User: How does a nanobody grip a largely helical surface where small hydrophobic side chains lie among charges of both signs? The target is a putative globin from the tick Ixodes scapularis.

Target sequence: MSWLFGSASADMPSTKTGLTTSDKCAIKDTWTMFRRETRTNALSLFVALFSRYPEYQKMFPNFADVALKDMMQCPSLTAHALTVIYALASIIESIDDENTMVELIKKNIRNHVRRSVTPEHFVNINNLLIEVMQVKLRSRMTASVIVSWKKFFAMHDAVTRQTYDEFRAQSAVERAAGTSNSGV

Starting nanobody: QVQLVESGGGLVQAGGSLRLSCAASGFRFGVWRMEWYRQAPGKEREGVAAIGGKGHGTRYADSVKGRFTISRDNAKNTVYLQMNSLKPEDTAVYYCNVYPIELGVPEGDYWGQGTQVTVSA

Modelled complex:
């Protein structure tokens, strides 16, 4: 081993996100592989989501009553699934600019705080995405890669809950002041 | 070979209760979403309740919410529908259904033969 052994500690977790350079590389590499079949994989995620959590389907009026057997041919579900995957892609593509990445997460969460979507919904979707990636990418999803993805989604969950807490605190201040506010 | 067998139907007075069972075999029972449907005479088949795989996520038709409870026992490969506060409008043949779909690839659409539920006034 060379003079670079002193740099083993140089791959330290970010103080902002907890991610190491190795984590970011693993996430980017496997995400690139997953994106090669974006449409199919986005649909697979949502079919798996509604198979695991049937109650989540009623949150989507445009496909609330679509049977599982018809979902793969449902254009409104396909459009929504692609929108979700592209939103996540924009977050992941910013992983090396952690300030922008965190702001992209917050922006996405702010769009959801009024829609009866909770942080637990995001946790369940994110965990299921890891499962879908394991099946789709097989041996490329090694134990260490899975740990990297779990760290990424733990950071996402922390930002999500912080954003919800900020929304609730701002709403309480505005109610105490007698001000009506549609939020940001 | 996937098989679904419903039981527990019968005649009951309004306000009464019944518990339907769907015994399942021939697939990985705990992984897949299981559903109950019903079909009244002269009407289209409608979804009644669904229960998700691995978890206990559930969904109900508005007409039965609060009265019916879907559950599963993965050790017995059985799905249940507990029907309380039954109404004449609940009279129908009740069917169990599974649509196993692995990674967007369907493995089939499987139905039981149904069990009759009749609710008298």
């Amino acid at each position: 081993m060379s003079w670079l052994f002193g740099s083993a500690s140089a791959d330290m977790p970010s103080t902002k996100t907890g991610l190491t350079t190795s984590d970011k590389c693993a996430i980017k590499d496997t995400w690139t592989m997953f994106r090669r079949e974006t449409r199919t994989n986005a649909l697979s995620l949502f079919v798996a989501l509604f198979s695991r959590y049937p109650e989540y389907q009623k949150m989507f009026p445009n496909f609330a009553d679509v049977a599982l057997k018809d979902m793969m041919q449902c254009p409104s579900l396909t459009a929504h699934a692609l929108t979700v995957i592209y939103a996540l892609a924009s977050i992941i593509e910013s992983i090396d600019d952690e300030n922008t990445m965190v702001e992209l997460i917050k922006k996405n969460i702010r769009n959801h705080v009024r829609r009866s979507v909770t942080p637990e919904h995001f946790v369940n979707i994110n965990n299921l995405l890891i499962e879908v990636m394991q099946v789709k990418l097989r041996s490329r999803m090694t134990a260490s890669v899975i740990v990297s993805w779990k760290k990424f989604f733990a950071m996402h969950d922390a930002v999500t809950r912080q954003t919800y807490d900020e929304f609730r605190a701002q709403s309480a201040v505005e109610r105490a002041a007698g001000t009506s506010n549609s939020g940001v | 070979q996937v098989q679904l067998v419903e039981s527990g139907g019968g005649l009951v007075q309004a306000g009464g209760s019944l518990r339907l069972s769907c015994a399942a075999s021939g697939f990985r029972f705990g992984v897949w979403r299981m559903e109950w449907y019903r079909q009244a005479p002269g009407k289209e088949r409608e979804g009644v309740a669904a229960i998700g795989g691995k978890g206990h996520g559930t969904r109900y038709a508005d007409s039965v919410k609060g009265r019916f409870t879907i559950s599963r026992d993965n050790a017995k490969n059985t799905v249940y529908l507990q029907m309380n506060s039954l109404k004449p409008e609940d009279t129908a043949v009740y069917y169990c259904n599974v649509y196993p779909i692995e990674l967007g690839v369907p493995e089939g659409d499987y139905w039981g033969q149904g069990t009759q539920v009749t609710v008298s006034a």

Expert: It has to cover nonpolar patches while leaving charged groups either paired or in water. Every structure and binding outcome here is computed, and none is measured. Numbering runs sequentially along each chain rather than following an antibody scheme. Each candidate is made from, and compared with, the working design, meaning the best so far.

User: The binder's Ile51, in CDR2, only grazes target Pro54. Is I51F good or bad news for binding?

Expert: Bad news: predicted binding suffers badly, and no reliable pose emerges. Ile51 stays. Since it hardly meets the target, the bulky ring may be disturbing the nanobody's own packing.

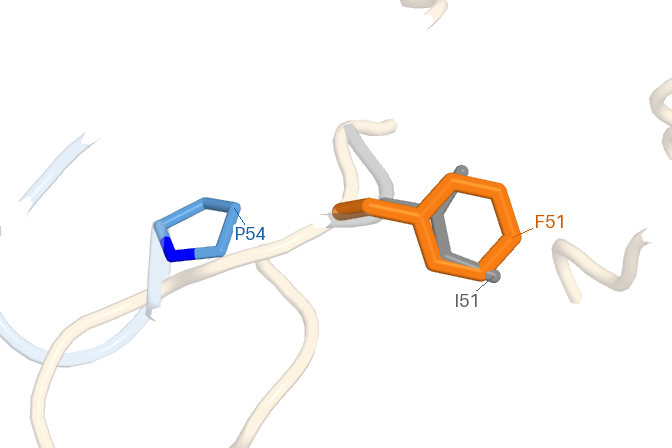
I51F overlaid on the earlier pose near target Pro54, with the old side chain gray, the new one orange and target residues blue. Dashes in these pictures mark polar contacts in a single prediction; a bond that most other predictions lack is treated as absent in the text.

User: Next door, binder Ala50 rests against target Pro54. Which direction does binding move with A50P?

Expert: Steeply downward in the prediction, with no dependable placement, so the mutation is dropped. Proline restricts the backbone and lacks an amide hydrogen, which could distort the start of CDR2.

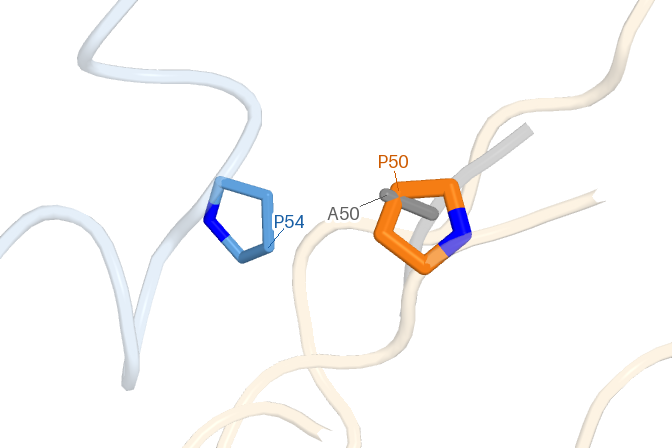
A50P beside target Pro54.

User: Binder Lys54, in CDR2, forms a salt bridge with target Glu131 but lies against the target's like-charged Arg52. In CDR3, Glu102 skims target Val135. Do K54Q and E102V together weaken or strengthen binding?

Expert: They greatly weaken predicted binding, leaving the pose uncertain, and neither is kept. Losing the salt bridge may outweigh any relief from repulsion, but the two mutations cannot be judged separately.

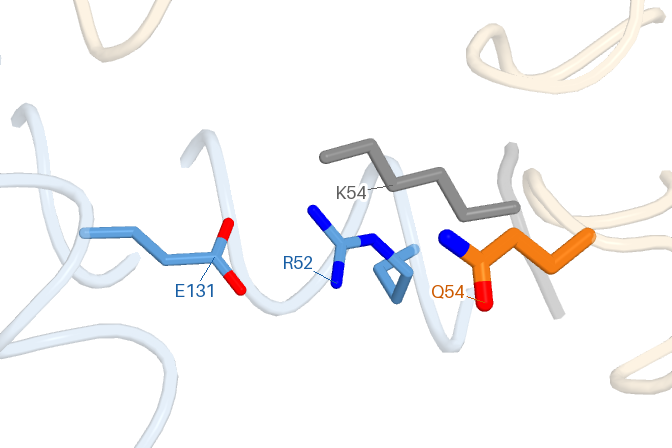
K54Q with target Arg52 and Glu131.

User: Gly52, in CDR2, lightly brushes target Ser51, Arg52 and Pro54. What consequence does G52A have?

Expert: Modelled binding becomes weaker, and Gly52 remains. No convincing pose shows why, though the loop may need glycine's flexibility or lack room for even a methyl group.

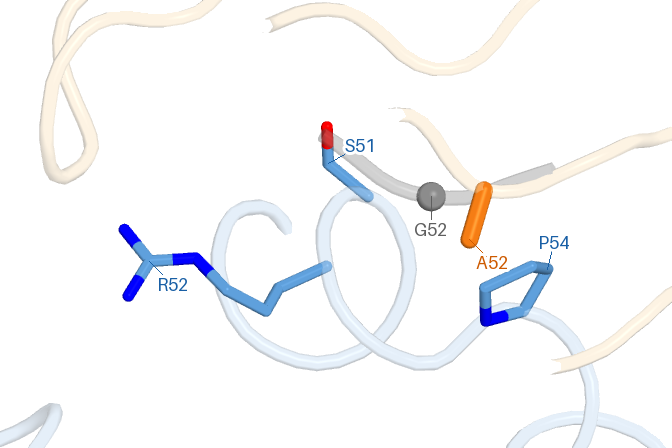
G52A near target Ser51, Arg52 and Pro54.

User: Ile101, in CDR3, leans on target Val47. Is the I101K version a better binder than the working design?

Expert: No, it is predicted to be poorer, has no trustworthy pose, and is set aside. Placing a charge against nonpolar valine probably carries a cost in shed water.

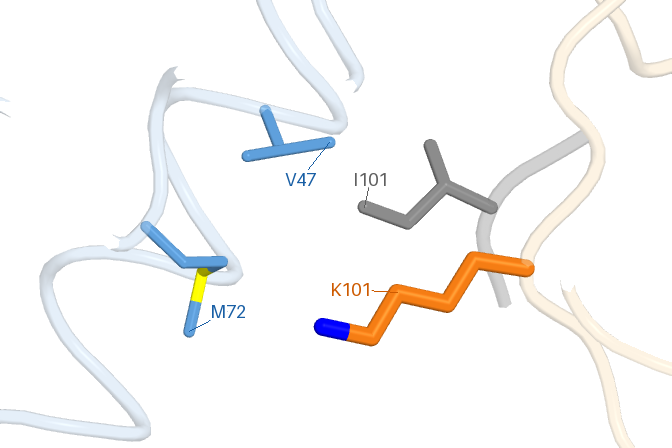
I101K with target Val47 and Met72.

User: Back to binder Ala50 and its contact with target Pro54. Is A50L good or bad news?

Expert: Good news: computed binding rises, and A50L enters the working design. Leu50 still meets Pro54, and its larger side chain plausibly covers that ring more fully. Binder Arg59 also comes near target Lys58, a like-charge pairing unlikely to explain the gain.

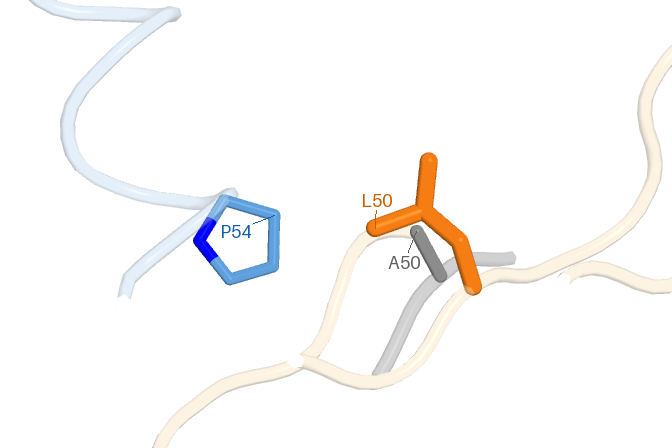
A50L against target Pro54.

User: Binder Gly52 sits at the edge of target Ser51, Arg52 and Pro54, while binder Gly53 hydrogen-bonds to that serine, backbone to backbone. Which way does binding move with G52L plus G53Q?

Expert: Far downward, by prediction, with no credible pose, so both glycines stay. Side chains may crowd this close approach, which would fit G52A, but the share due to G53Q is unknown.

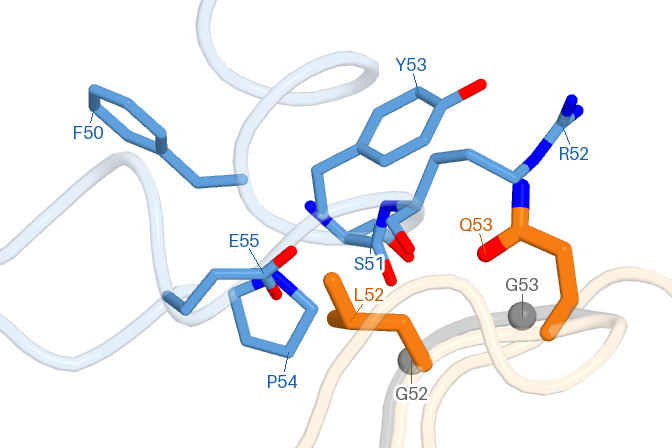
G52L and G53Q overlaid on the earlier pose, along target residues Phe50 through Glu55.

User: Binder Ile51 scarcely reaches target Pro54. Does the conservative I51L weaken or strengthen binding?

Expert: It weakens predicted binding and is discarded. Leu51 holds no lasting contact with the target. The contacts explain little, but with phenylalanine also faring poorly, isoleucine's branched shape may help support CDR2.

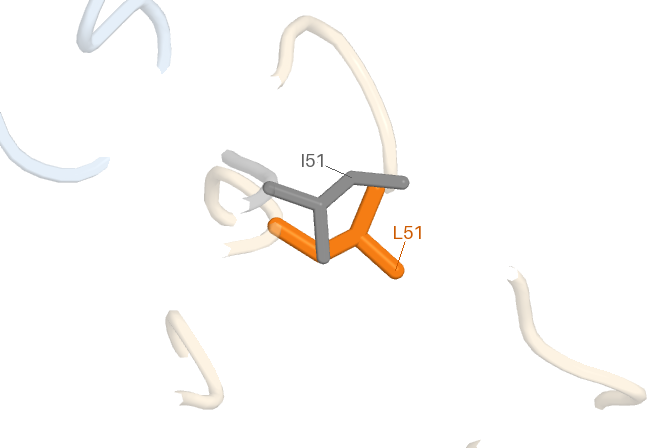
I51L, with no target residue close enough to draw.

User: Binder Gly53 has its backbone hydrogen bond to target Ser51, and Tyr99, in CDR3, lies against target Leu68 and Lys69. What follows from G53A with Y99L?

Expert: Expected binding becomes much weaker, and the complex cannot be placed reliably. Neither mutation is retained. A stiffer CDR2, the loss of tyrosine's broad ring, or both could be responsible.

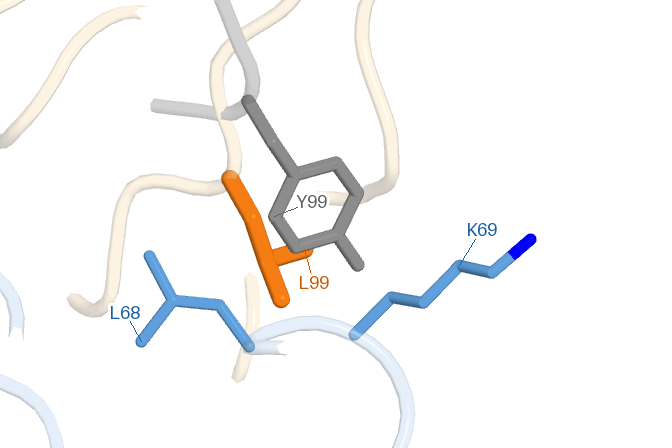
Y99L with target Leu68 and Lys69.

User: Binder Leu50 covers target Pro54. Does L50V make a better binder than the working design?

Expert: No, they are predicted to be on par, so Leu50 stays. Val50 also touches Pro54, while binder Arg59 loses both its packing and its like-charge encounter with target Lys58. Either branched hydrophobic side chain seems to suit the proline.

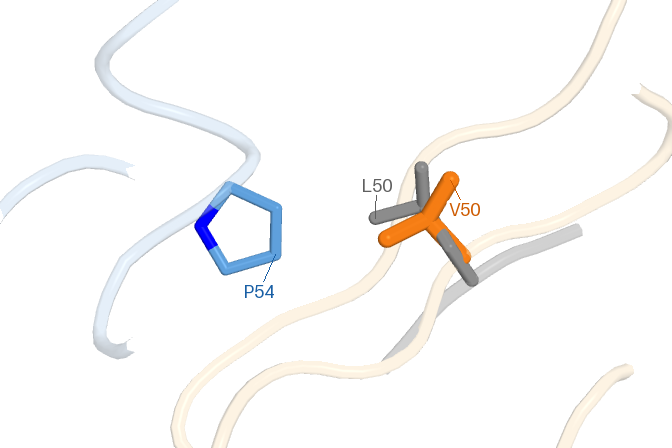
L50V beside target Pro54.

User: In CDR3, Tyr99 contacts target Leu68 and Lys69. Binder Leu103 rests on target Val132 and Val135, and its backbone hydrogen-bonds to target Ser44. Are Y99G and L103R together good or bad news?

Expert: Bad news: modelled binding suffers severely, without a settled pose, and both are dropped. Glycine removes an aromatic surface, and arginine brings charge to a nonpolar patch near target Lys136. Either could account for the decline.

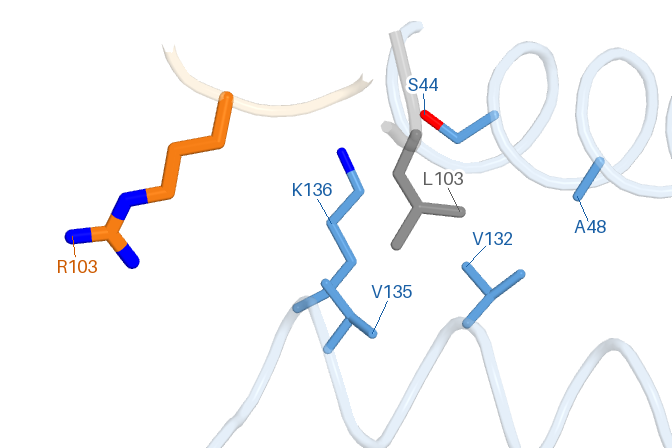
L103R overlaid on the earlier pose, with target Ser44, Ala48, Val132, Val135 and Lys136.

User: Binder Ile101 still sits against target Val47. In which direction does I101F take binding?

Expert: Upward in the prediction, and I101F joins the working design. Phe101 spreads across target Ser44, Val47 and Ala48, whose small side chains probably leave room for a flat ring.

The pose also shifts. In CDR1, Arg28 gains a salt bridge to target Glu131, Val31 meets target Arg52, and Trp32 meets target Ser51. In CDR2, Gly53 gives up its hydrogen bond to target Ser51, and Lys54 leaves target Arg52. Some of the gain may come from this rearrangement.

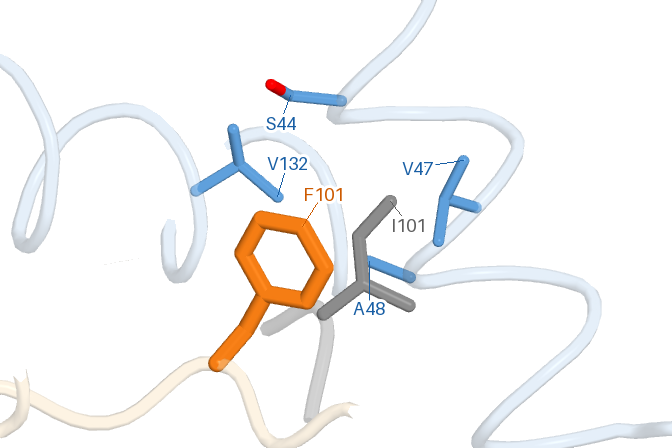
I101F with target Ser44, Val47, Ala48 and Val132, the old binder overlaid on the new pose.

User: Binder Val31 now touches target Arg52, and binder Phe101 spans target Ser44, Val47 and Ala48. Do V31M and F101K weaken or strengthen binding?

Expert: They weaken computed binding sharply and are not kept. Binder Met31 only grazes target Ser51, Arg52 and Glu131, while binder Lys101 contacts target Ser44, Val47 and Met72. Elsewhere, binder Tyr37 leaves target Lys69, and binder Tyr99 and Glu107 lose their hydrogen bonds to target Ser51 and Ser44, respectively. The earlier I101K makes lysine a suspect, though methionine may contribute.

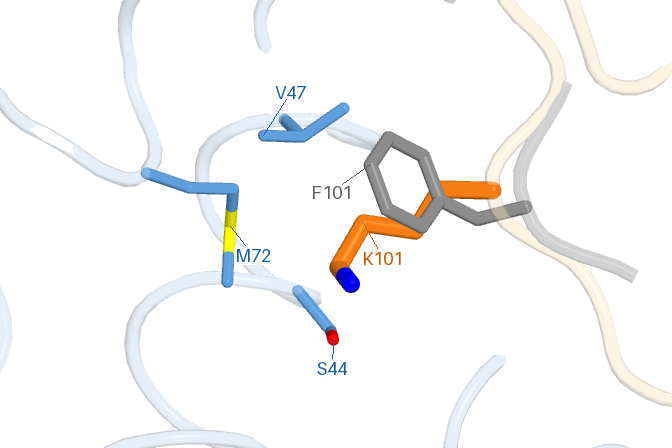
F101K with target Ser44, Val47 and Met72, the old binder overlaid on the new pose.

User: Binder Leu50 lies on target Pro54, and binder Phe101 on the patch around target Val47. What effect do L50S and F101M have together?

Expert: Predicted binding becomes far weaker, with no dependable pose, so the working design stands. Small, polar serine and flexible methionine may loosen separate hydrophobic contacts, but neither is examined alone.

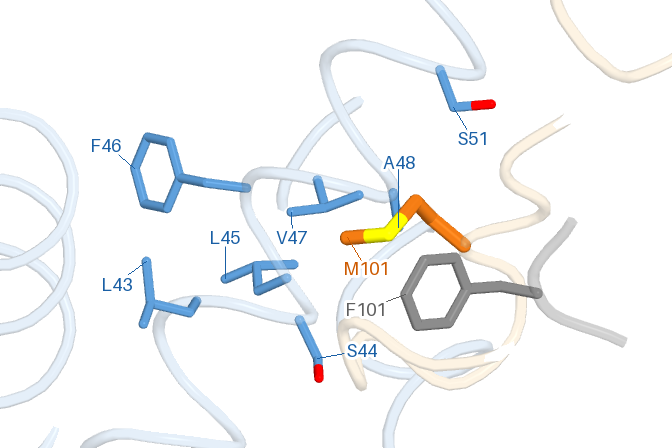
F101M overlaid on the earlier pose, near target residues Leu43 through Ala48 and Ser51.

User: Glu107, in CDR3, hydrogen-bonds to target Ser44 and forms a salt bridge with target Lys136. Is the E107Q version the better binder?

Expert: No, it is modelled as poorer, and Glu107 remains. Gln107 finds no stable partner, suggesting that the negative charge matters. The pose shifts too: binder Gly53 regains its hydrogen bond to target Ser51, but binder Arg28 loses target Glu131, and binder Val31 and Trp32 leave target Arg52.

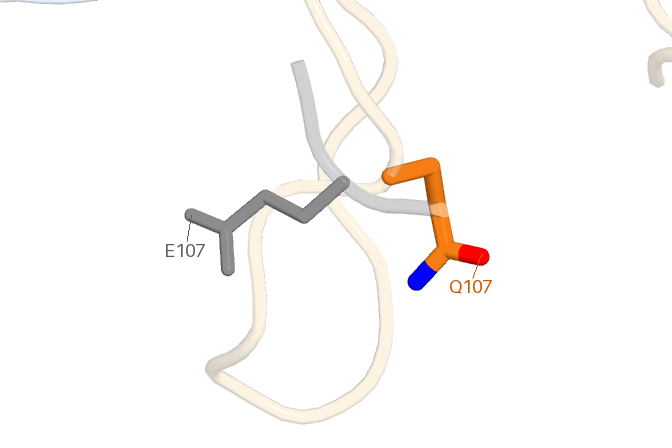
E107Q, the old binder overlaid on the new pose, with no target residue near enough to draw.

User: Binder Val31 rests on target Arg52. Binder Tyr99 now contacts target Val47 and Leu68, with a backbone hydrogen bond to target Ser51. Is V31D plus Y99F good or bad news?

Expert: Bad news: predicted binding suffers, and both are dropped. Binder Asp31 still meets Arg52 and adds a backbone hydrogen bond to it, but sits near the target's like-charged Glu131. Binder Phe99 keeps only the Val47 contact. Repulsion, the lost tyrosine contacts, or both may be the cause.

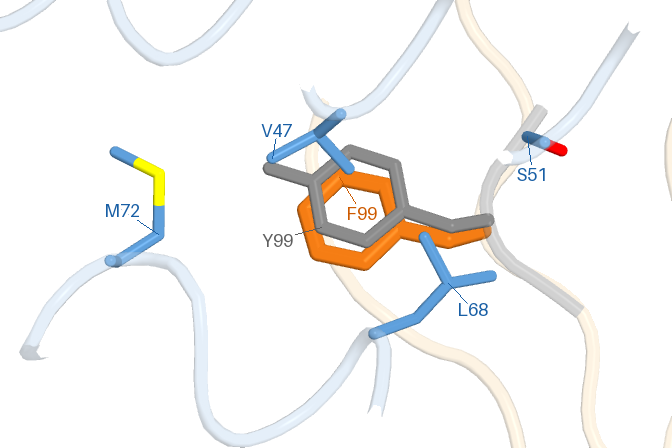
Y99F with target Val47, Ser51, Leu68 and Met72.

User: In CDR3, Glu102 just brushes target Val135, and Gly104 hardly reaches target Arg138. Which way does binding move with E102D and G104N?

Expert: Upward, as predicted by the structures, and both enter the working design. Binder Asp102 still only skims Val135, whereas binder Asn104 hydrogen-bonds to Arg138. An amide oxygen is a good acceptor for arginine, making this a plausible explanation, although the pairing prevents crediting either mutation alone.

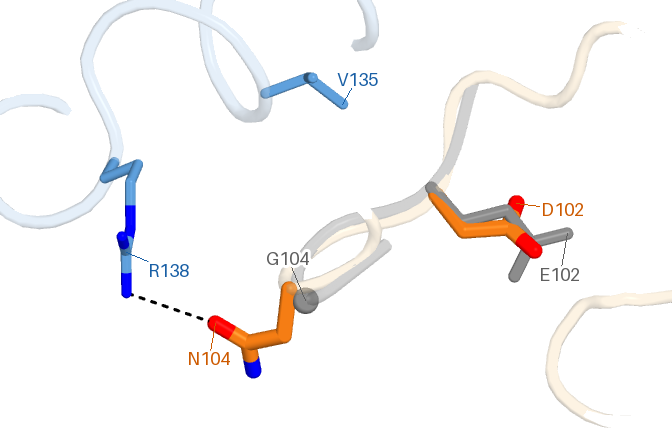
G104N and E102D with target Val135 and Arg138.

User: Which design is best overall?

Expert: The one carrying A50L, I101F, E102D and G104N. It is predicted to bind far better than the starting nanobody, with a confidently modelled interface.

Final sequence: QVQLVESGGGLVQAGGSLRLSCAASGFRFGVWRMEWYRQAPGKEREGVALIGGKGHGTRYADSVKGRFTISRDNAKNTVYLQMNSLKPEDTAVYYCNVYPFDLNVPEGDYWGQGTQVTVSA

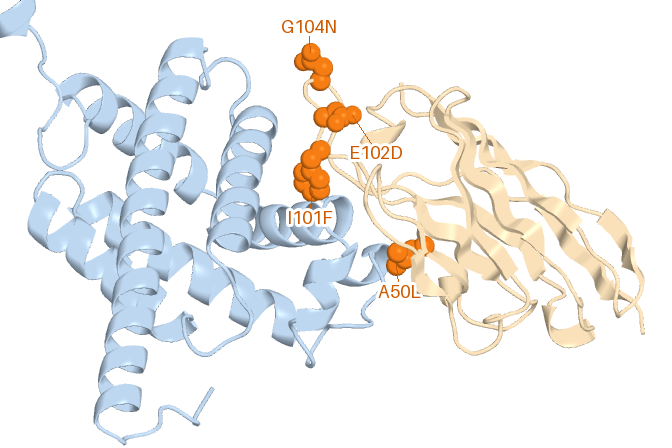
The whole final complex, with the target pale blue, the binder pale orange and side chains that differ from the start as orange spheres.

User: What does this target want from a binder?

Expert: The predictions favor a hydrophobic center: leucine or valine at binder position 50, facing target Pro54, phenylalanine at 101 over target Ser44, Val47 and Ala48, and tyrosine at 99 against target Val47 and Leu68. Leu50 helps when introduced, though it is not among the final pose's main contacts. Binder Arg33, never varied, lies across target Phe50, Ser51, Pro54 and Leu68 and hydrogen-bonds to target Gln57.

Around that center, they favor matched polar partners. The clearest case is an acid at binder position 107 for target Lys136. The final model also pairs binder Arg28, His56, Arg59 and Asn104 with target Glu131, Glu55, Asp65 and Arg138, respectively.

On the binder, the predictions argue against proline at 50, lysine at 101, neutralizing Glu107, and replacing Ile51 or Gly52, even though those two hardly touch the target. Mutations at 31, 53, 54, 99 and 103 fare poorly but appear only in pairs, so the case for preserving each is less certain.